A nanobody against a Novosphingobium toxin

The binder covered a surface made of a strand near the target's N-terminus and the helices beside it, where hydrophobic side chains lay among charged ones. The target was a toxin from Novosphingobium, possibly just one domain of it, and the binder was a nanobody. All structures and binding outcomes here were computed, not measured.

Target sequence: MRVLEFSRAAVADLARIWRYSSANWGAQQADCYARELRYACRQLADGRKIGRMTIAQDGMFKLRSGAHMIYYRMTTKQVTVIRVLHAKQDVDRHL

Starting binder: QVQLQESGGGLVQAGGSLRLSCAASGRTFSTYDIGWFRQAPGKEREFVATVGGTLGYRVYADFVKGRFTLSRDNAKNMVYLQMNSLKPEDTAVYYCGALREFGIFDSVESVAYWGQGTQVTVSS

Computed backbone of the complex, before any changes:
């Protein structure tokens, strides 16, 4: 079972998503969506979900969760979430 | 409803190590996300590291970079911050805090309950 870690950038992404969701659909729905995103990250670390390799070739993987894409790196002992970006965003601009 | 108690602070030489502990009294806090923050004289309280409760995740401030390691003992309701390779710049009062549900992992504003703090002093 791998340790789950978030980068500071991923923390900022999750905060932005929560604020956007809360403003548009209310705090209760934002909490529910945030829980789903965080749980998907836990499932990556547990090996219960597996993302796809990105073109970055630096061992970066991605997994879709809701309207967002979770970008992460993985070793035998750790999953590190690097960014959580809207699925329609320009990845080159945010990586 | 939750009281937090830090321990393990003290005086240590540069390059040395300390292990800080955070415990809840009177209630289990195995489900709380627990953050460590520090405050040097004349400065604002700043984020050090957070360990998740239910999800078991970790977040570290950039200045930590491999020197500090979080661990959590759910059987004892303890969170530990192992601090290695200490520098004089790490001198501060260290606080643990229980984060409110869905709070921002590294934000002082997300802390619902604070401990009283423990002094860490690193001599050159």
């Amino acid at each position: 079972m791998r340790v789950l870690e978030f980068s500071r950038a991923a923390v900022a992404d999750l905060a932005r998503i929560w604020r956007y969701s809360s403003a548009n659909w209310g705090a209760q729905q934002a909490d529910c969506y945030a829980r789903e995103l965080r749980y998907a990250c836990r499932q990556l670390a547990d090996g219960r979900k597996i993302g796809r390799m990105t073109i970055a070739q630096d061992g970066m993987f991605k997994l879709r969760s809701g309207a967002h894409m979770i970008y992460y790196r993985m070793t035998t002992k750790q999953v590190t979430v690097i960014r959580v970006l809207h699925a329609k965003q320009d990845v080159d601009r945010h990586l | 409803q939750v009281q937090l108690q830090e321990s393990g602070g003290g005086l240590v030489q540069a390059g040395g190590s300390l292990r800080l502990s955070c415990a809840a009294s009177g209630r289990t806090f195995s489900t709380y996300d627990i953050g460590w923050f520090r405050q040097a004289p004349g400065k604002e309280r700043e984020f050090v590291a957070t360990v998740g409760g239910t999800l078991g995740y970790r977040v570290y401030a950039d200045f930590v970079k491999g020197r500090f390691t979080l661990s959590r003992d759910n059987a004892k309701n303890m969170v530990y911050l192992q601090m290695n390779s200490l520098k004089p710049e790490d001198t501060a009062v260290y606080y643990c805090g229980a984060l409110r549900e869905f709070g921002i992992f590294d934000s002082v504003e997300s802390v619902a309950y604070w401990g009283q703090g423990t002094q860490v002093t690193v001599s050159s």

Numbering runs sequentially along each chain and follows no antibody scheme. In the starting model, the binder's CDR2 loop lay along the target's strand and reached R42, while CDR3 faced the helices. Mutations were always in the binder, and each trial was built on, and compared with, the best design so far.

Trial 1. G56D+G103L+S110D altered both loops. G56 had grazed the target's L4 and R42, G103 had made a backbone hydrogen bond to R38, and S110 had no lasting contact. Introducing these mutations increased predicted affinity, and all three were carried forward. L103 rested on the target's W18, and D56 took over a backbone bond to R42 from the binder's L55. The backbones of binder residues E101 and F102 now bonded to R38, and I104 replaced F105 against the target's F6. Covering tryptophan with leucine plausibly helped, but no single mutation could be credited.

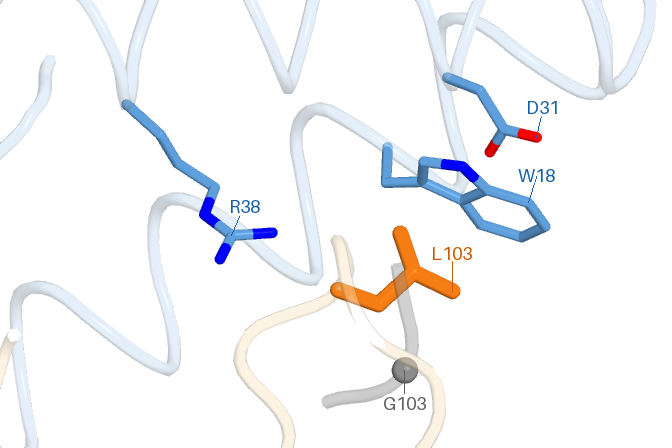
G103L near the target's W18, D31 and R38, with the old side chain gray, the new one orange and target residues blue. Only one of the repeated predictions is pictured each time, with dashes for its possible hydrogen bonds; the text follows the consensus of the predictions, so the two can differ.

Trial 2. F102D replaced a CDR3 ring that lay against the target's D31, at a position whose backbone bonded to R38. The call was that predicted binding stayed about flat, so F102 remained. Aspartate kept both contacts, despite bringing like charges together. A backbone bond needs no particular side chain, which may explain the tolerance.

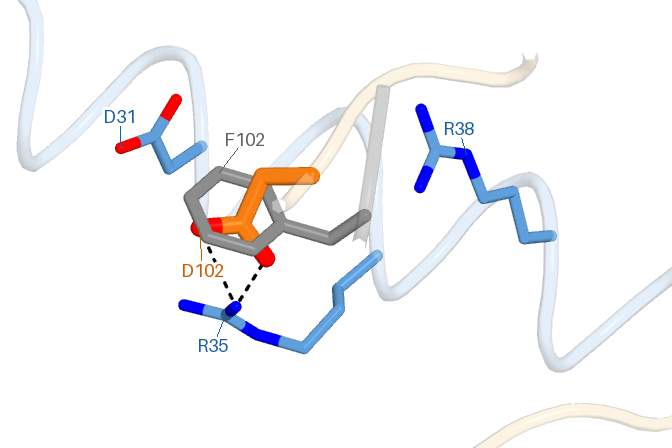
F102D with the target's D31, R35 and R38.

Trial 3. D106S changed a CDR3 residue that formed a salt bridge with the target's R8. For this variant, the modelled strength of binding persisted, and D106 was retained. Serine hydrogen-bonded to R8, suggesting that a neutral polar partner could serve about as well as an acid.

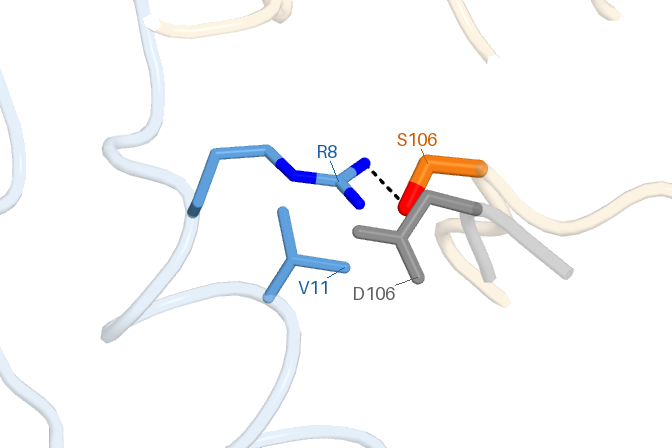
D106S with the target's R8 and V11.

Trial 4. R58Y fell in CDR2, where R58 paired backbone to backbone with the target's L4 and F6. The change was predicted to help, and it joined the best design so far. Tyrosine preserved the pairing and added contact with the target's V3. Aromatic residues suit strands, and the ring probably gave that valine a broad nonpolar cover.

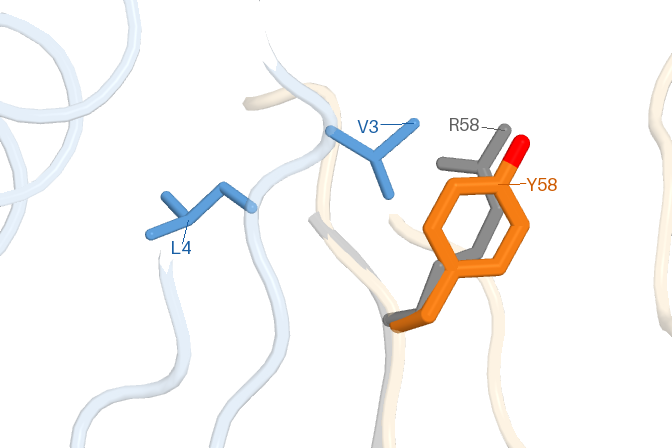
R58Y with the target's V3 and L4.

Trial 5. I104V shortened a CDR3 side chain nestled among the target's F6, V11, L14 and R38. Introducing it decreased predicted affinity. Valine no longer reached F6, and new links from the binder's Y57 to R38 and R100 to D31 did not compensate. Even one carbon less apparently left this largely hydrophobic pocket underfilled.

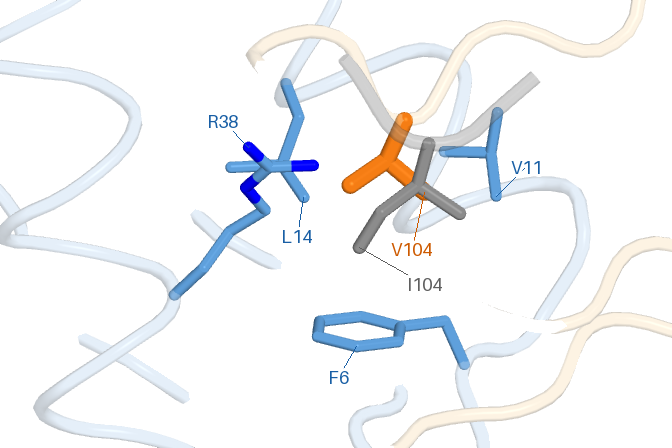
I104V amid the target's F6, V11, L14 and R38.

Trial 6. L55V trimmed a CDR2 residue that leaned on the target's R38 and R42. Here, computed binding went down. Valine touched only R42, and the binder's F102 lost its backbone bond to R38. Arginine has a nonpolar stalk beneath its charged tip, and leucine's extra reach likely let it span two such stalks.

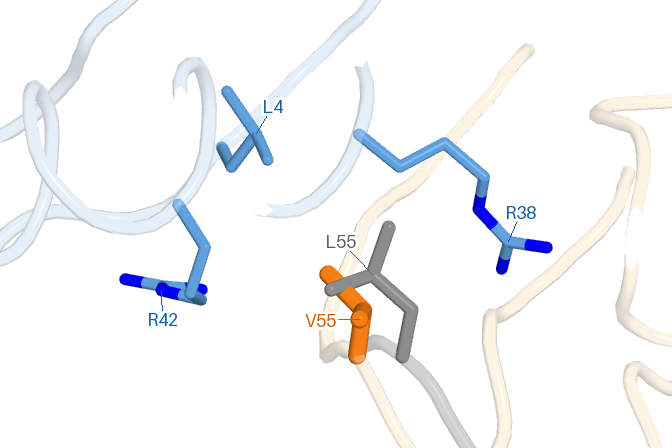
L55V with the target's L4, R38 and R42.

Trial 7. Y58I exchanged the ring that covered the target's V3, within the paired strand, for a branched aliphatic side chain. The predicted strength of binding shrank sharply. The variant could not be placed reliably on the target, so its contacts were unknown. Hydrophobic character alone was evidently not enough at this position.

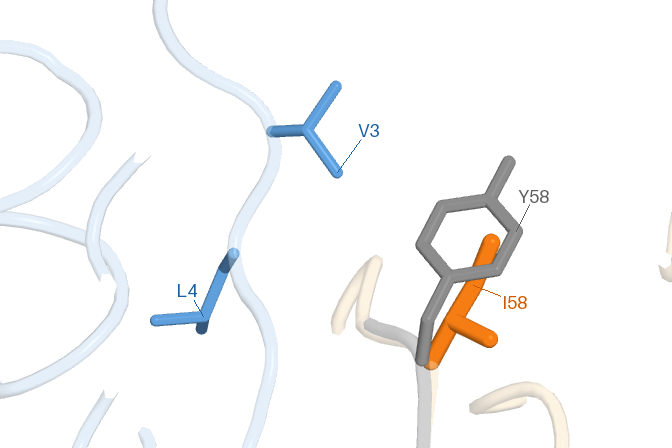
Y58I with the target's V3 and L4.

Trial 8. Y58K put a flexible, positive side chain in place of the same tyrosine over the target's V3. The change seemed to hurt badly in the model. Backbone pairing with L4 and F6 survived, but the V3 contact disappeared. Together with the isoleucine result, this suggested that the ring supplied something beyond the pairing.

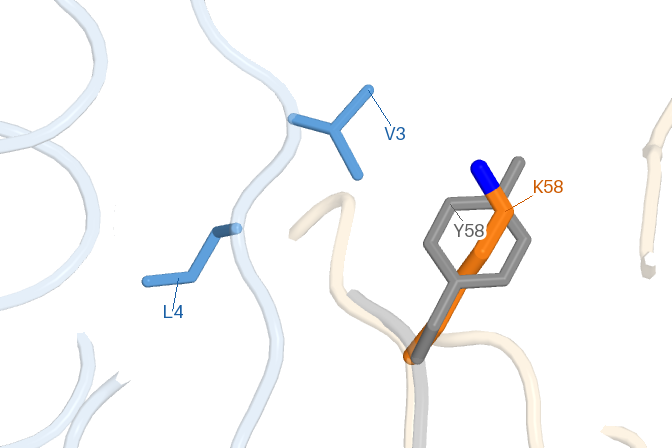
Y58K with the target's V3 and L4.

Trial 9. E101Y replaced a CDR3 glutamate that only brushed the target's R38 in the current model. Introducing it lowered predicted affinity. Tyrosine found no consistent partner on the target. So small a change in contacts explained little, although removing a negative charge near an arginine may have mattered.

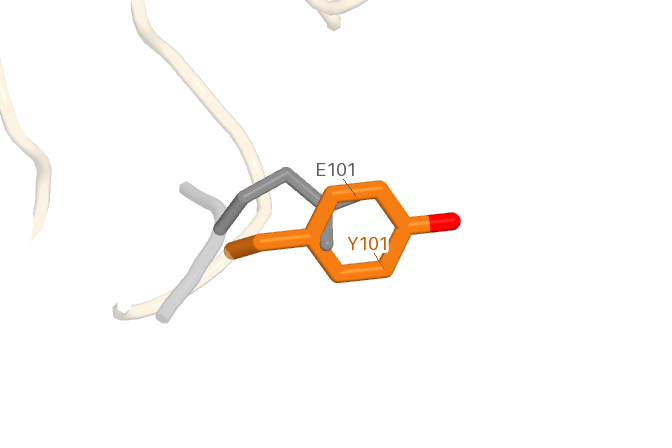
Close-up of E101Y, with no target residue near enough to be drawn.

Trial 10. Y57W enlarged a CDR2 ring that sat against the target's L4 and F6. The call for predicted binding was a steep drop. Tryptophan kept both contacts, but the binder's I104 lost touch with F6 and L14. The larger ring may have crowded its neighbour out of position, a reminder to look beyond the mutated residue.

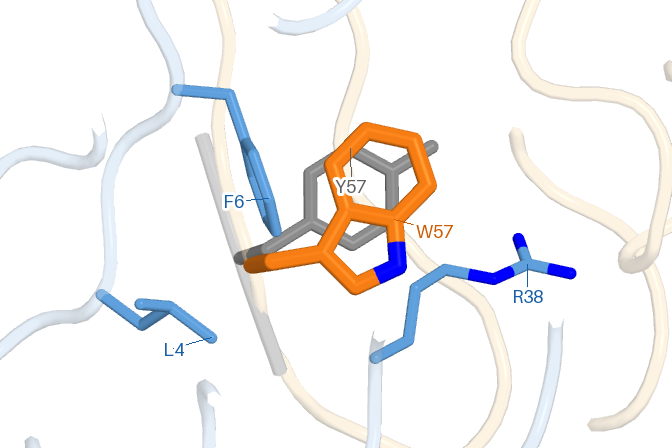
Y57W with the target's L4, F6 and R38.

Trial 11. L103D swapped the CDR3 leucine resting on the target's W18 for an acid of similar size. Modelled binding became far weaker, and no dependable bound arrangement emerged. A charged group is costly to strip of water, so aspartate was probably ill suited to this nonpolar patch.

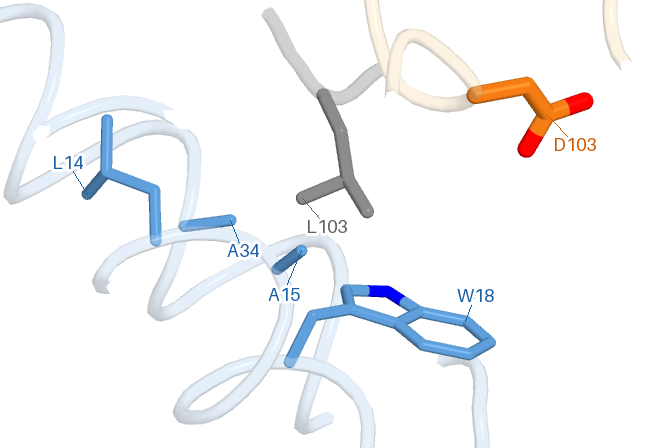
L103D laid onto the earlier design's pose, with the target's L14, A15, W18 and A34.

Trial 12. Y57L removed the aromatic ring lying on the target's L4 and F6 while keeping the position hydrophobic. The change was predicted to hurt greatly, and the model left the binder's placement uncertain. Since both a larger and a smaller side chain had fared poorly, the site seemed to require something close to tyrosine's shape.

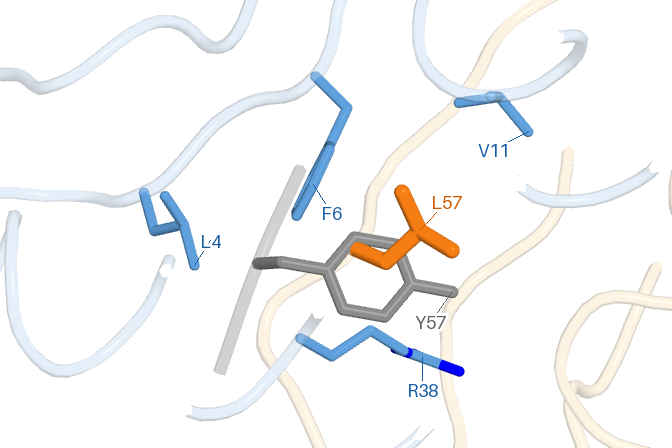
Y57L with the target's L4, F6, V11 and R38.

Trial 13. T31N+D56N+Y58R spanned CDR1 and CDR2. The binder's T31 had no regular contact, D56 made a backbone bond to the target's R42, and Y58 covered V3. Introducing the set greatly decreased predicted affinity. N31 stayed clear of the target, N56 kept the bond, and R58 kept the strand pairing but touched E5 instead of V3. Reversing the mutation from trial 4 probably contributed, though the other two could have added to the loss.

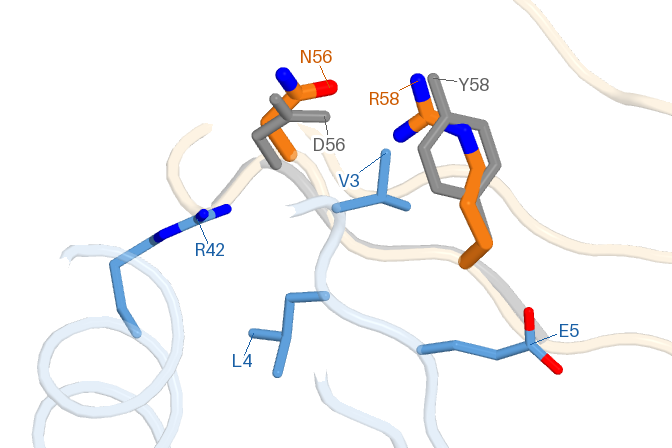
Y58R and D56N with the target's V3, L4, E5 and R42.

Trial 14. L55Y+V59L+L103I reshaped three hydrophobic contacts: L55 with the target's R38 and R42, V59 with V11, and L103 with W18. Computed binding was down by a wide margin. No trustworthy pose was found, so the cause could not be located. Added bulk or shifted branching might have spoiled a close fit at any of these sites.

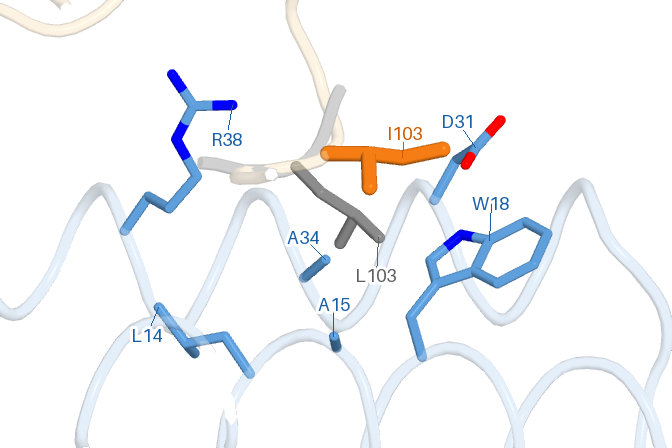
L103I with target residues including A15, W18 and R38.

Trial 15. D56Q+V59F+F102H involved D56's backbone bond to the target's R42, V59's contact with V11, and F102's contacts with D31, R35 and R38. The expected strength of binding fell a long way. Q56 kept its bond, F59 spread across S7, R8 and V11, and H102 hydrogen-bonded to D31. The binder's D62 gained a salt bridge to R8, but F47 and D106 no longer nestled against that arginine, and I104 left L14. The bulky F59 may have displaced them, although it was never tested alone.

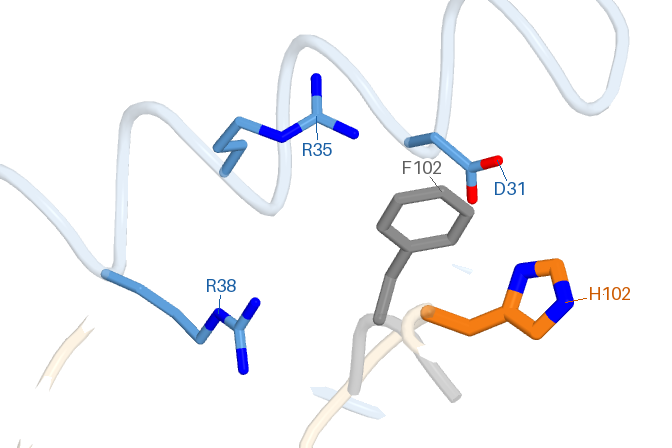
F102H with the target's D31, R35 and R38.

Trial 16. L55D placed an acid where leucine had spanned the target's R38 and R42. The change seemed to hurt predicted binding. Aspartate made only glancing contact with either arginine and formed no salt bridge. As with valine, the likely problem was lost nonpolar contact with their stalks, which opposite charge did not replace.

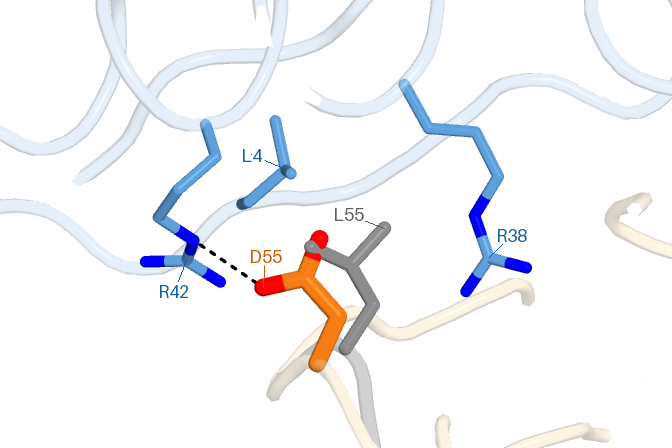
L55D with the target's L4, R38 and R42.

Trial 17. E101Q+I104A+D106Y lay wholly in CDR3. E101 had skimmed the target's R38, I104 had filled the pocket by F6, V11 and L14, and D106 had touched V11 and bridged to R8. Introducing them cut predicted affinity sharply. Q101 gained a backbone bond to R38 as F102 lost one, Y106 touched R8 and V11 without the salt bridge, and A104 made no sustained contact. The vacated pocket fitted the lesson of trial 5, but the effects could not be separated.

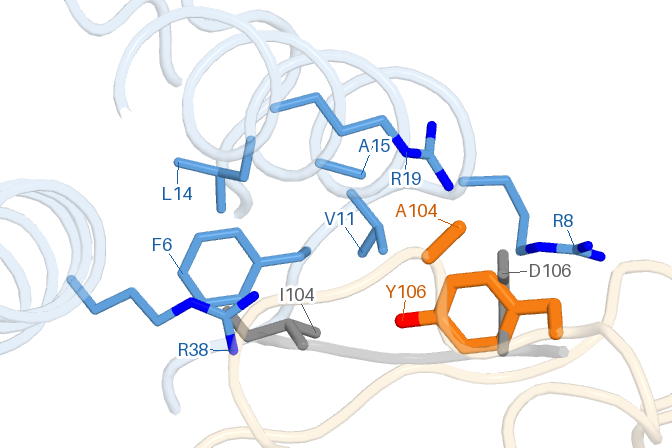
D106Y and I104A with target residues including F6, R8, V11 and L14.

Trial 18. L99R put a positive charge near the start of CDR3, where leucine had no persistent contact with the target. Predicted binding was up by a large margin, and the mutation was kept. R99 did not engage the target either, but the loop's contacts shifted. E101 formed a salt bridge with the target's R38, F102 moved from D31 and R35 to W18, and L103 took over the backbone bond to R38. Arginine probably acted indirectly, by favoring a better-fitting loop shape.

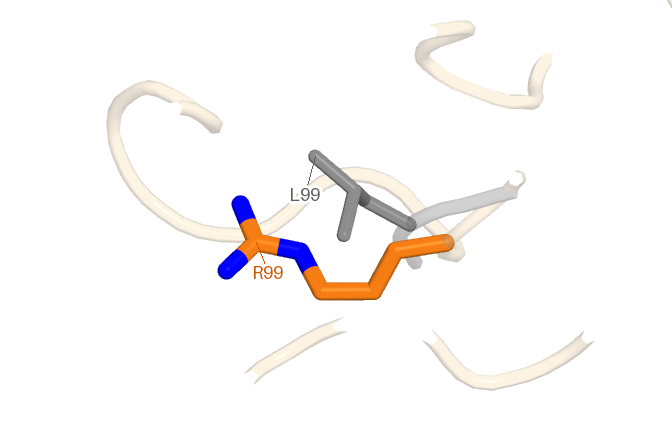
Close-up of L99R, with no target residue within drawing range.

The best design overall carried G56D+R58Y+L99R+G103L+S110D. It was predicted to bind far better than the starting nanobody, with a confidently modelled interface.

Final binder: QVQLQESGGGLVQAGGSLRLSCAASGRTFSTYDIGWFRQAPGKEREFVATVGGTLDYYVYADFVKGRFTLSRDNAKNMVYLQMNSLKPEDTAVYYCGARREFLIFDSVEDVAYWGQGTQVTVSS

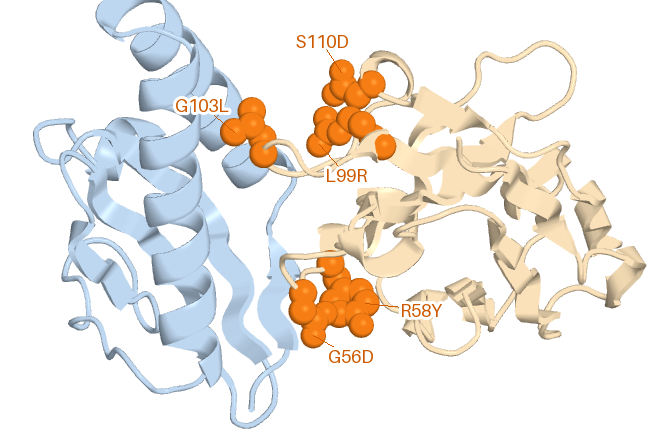
The final complex, with the target pale blue, the binder pale orange and side chains that differ from the start as orange spheres.

Along the target's strand, the predictions favor backbone pairing with L4 and F6, supported by tyrosines at binder positions 57 and 58. On the helices, they favor leucine at 55 across R38 and R42, leucine at 103 against W18, and isoleucine at 104 by F6 and V11. Valine at 59 also met V11, and both sets that enlarged it fared poorly. Around this core, they favor glutamate at 101 near R38, aspartate or serine at 106 for R8, and arginine at 99, apparently to shape the loop. They argue against shortening 55 or 104, placing an acid at 55 or 103, resizing the ring at 57, or giving up the ring at 58.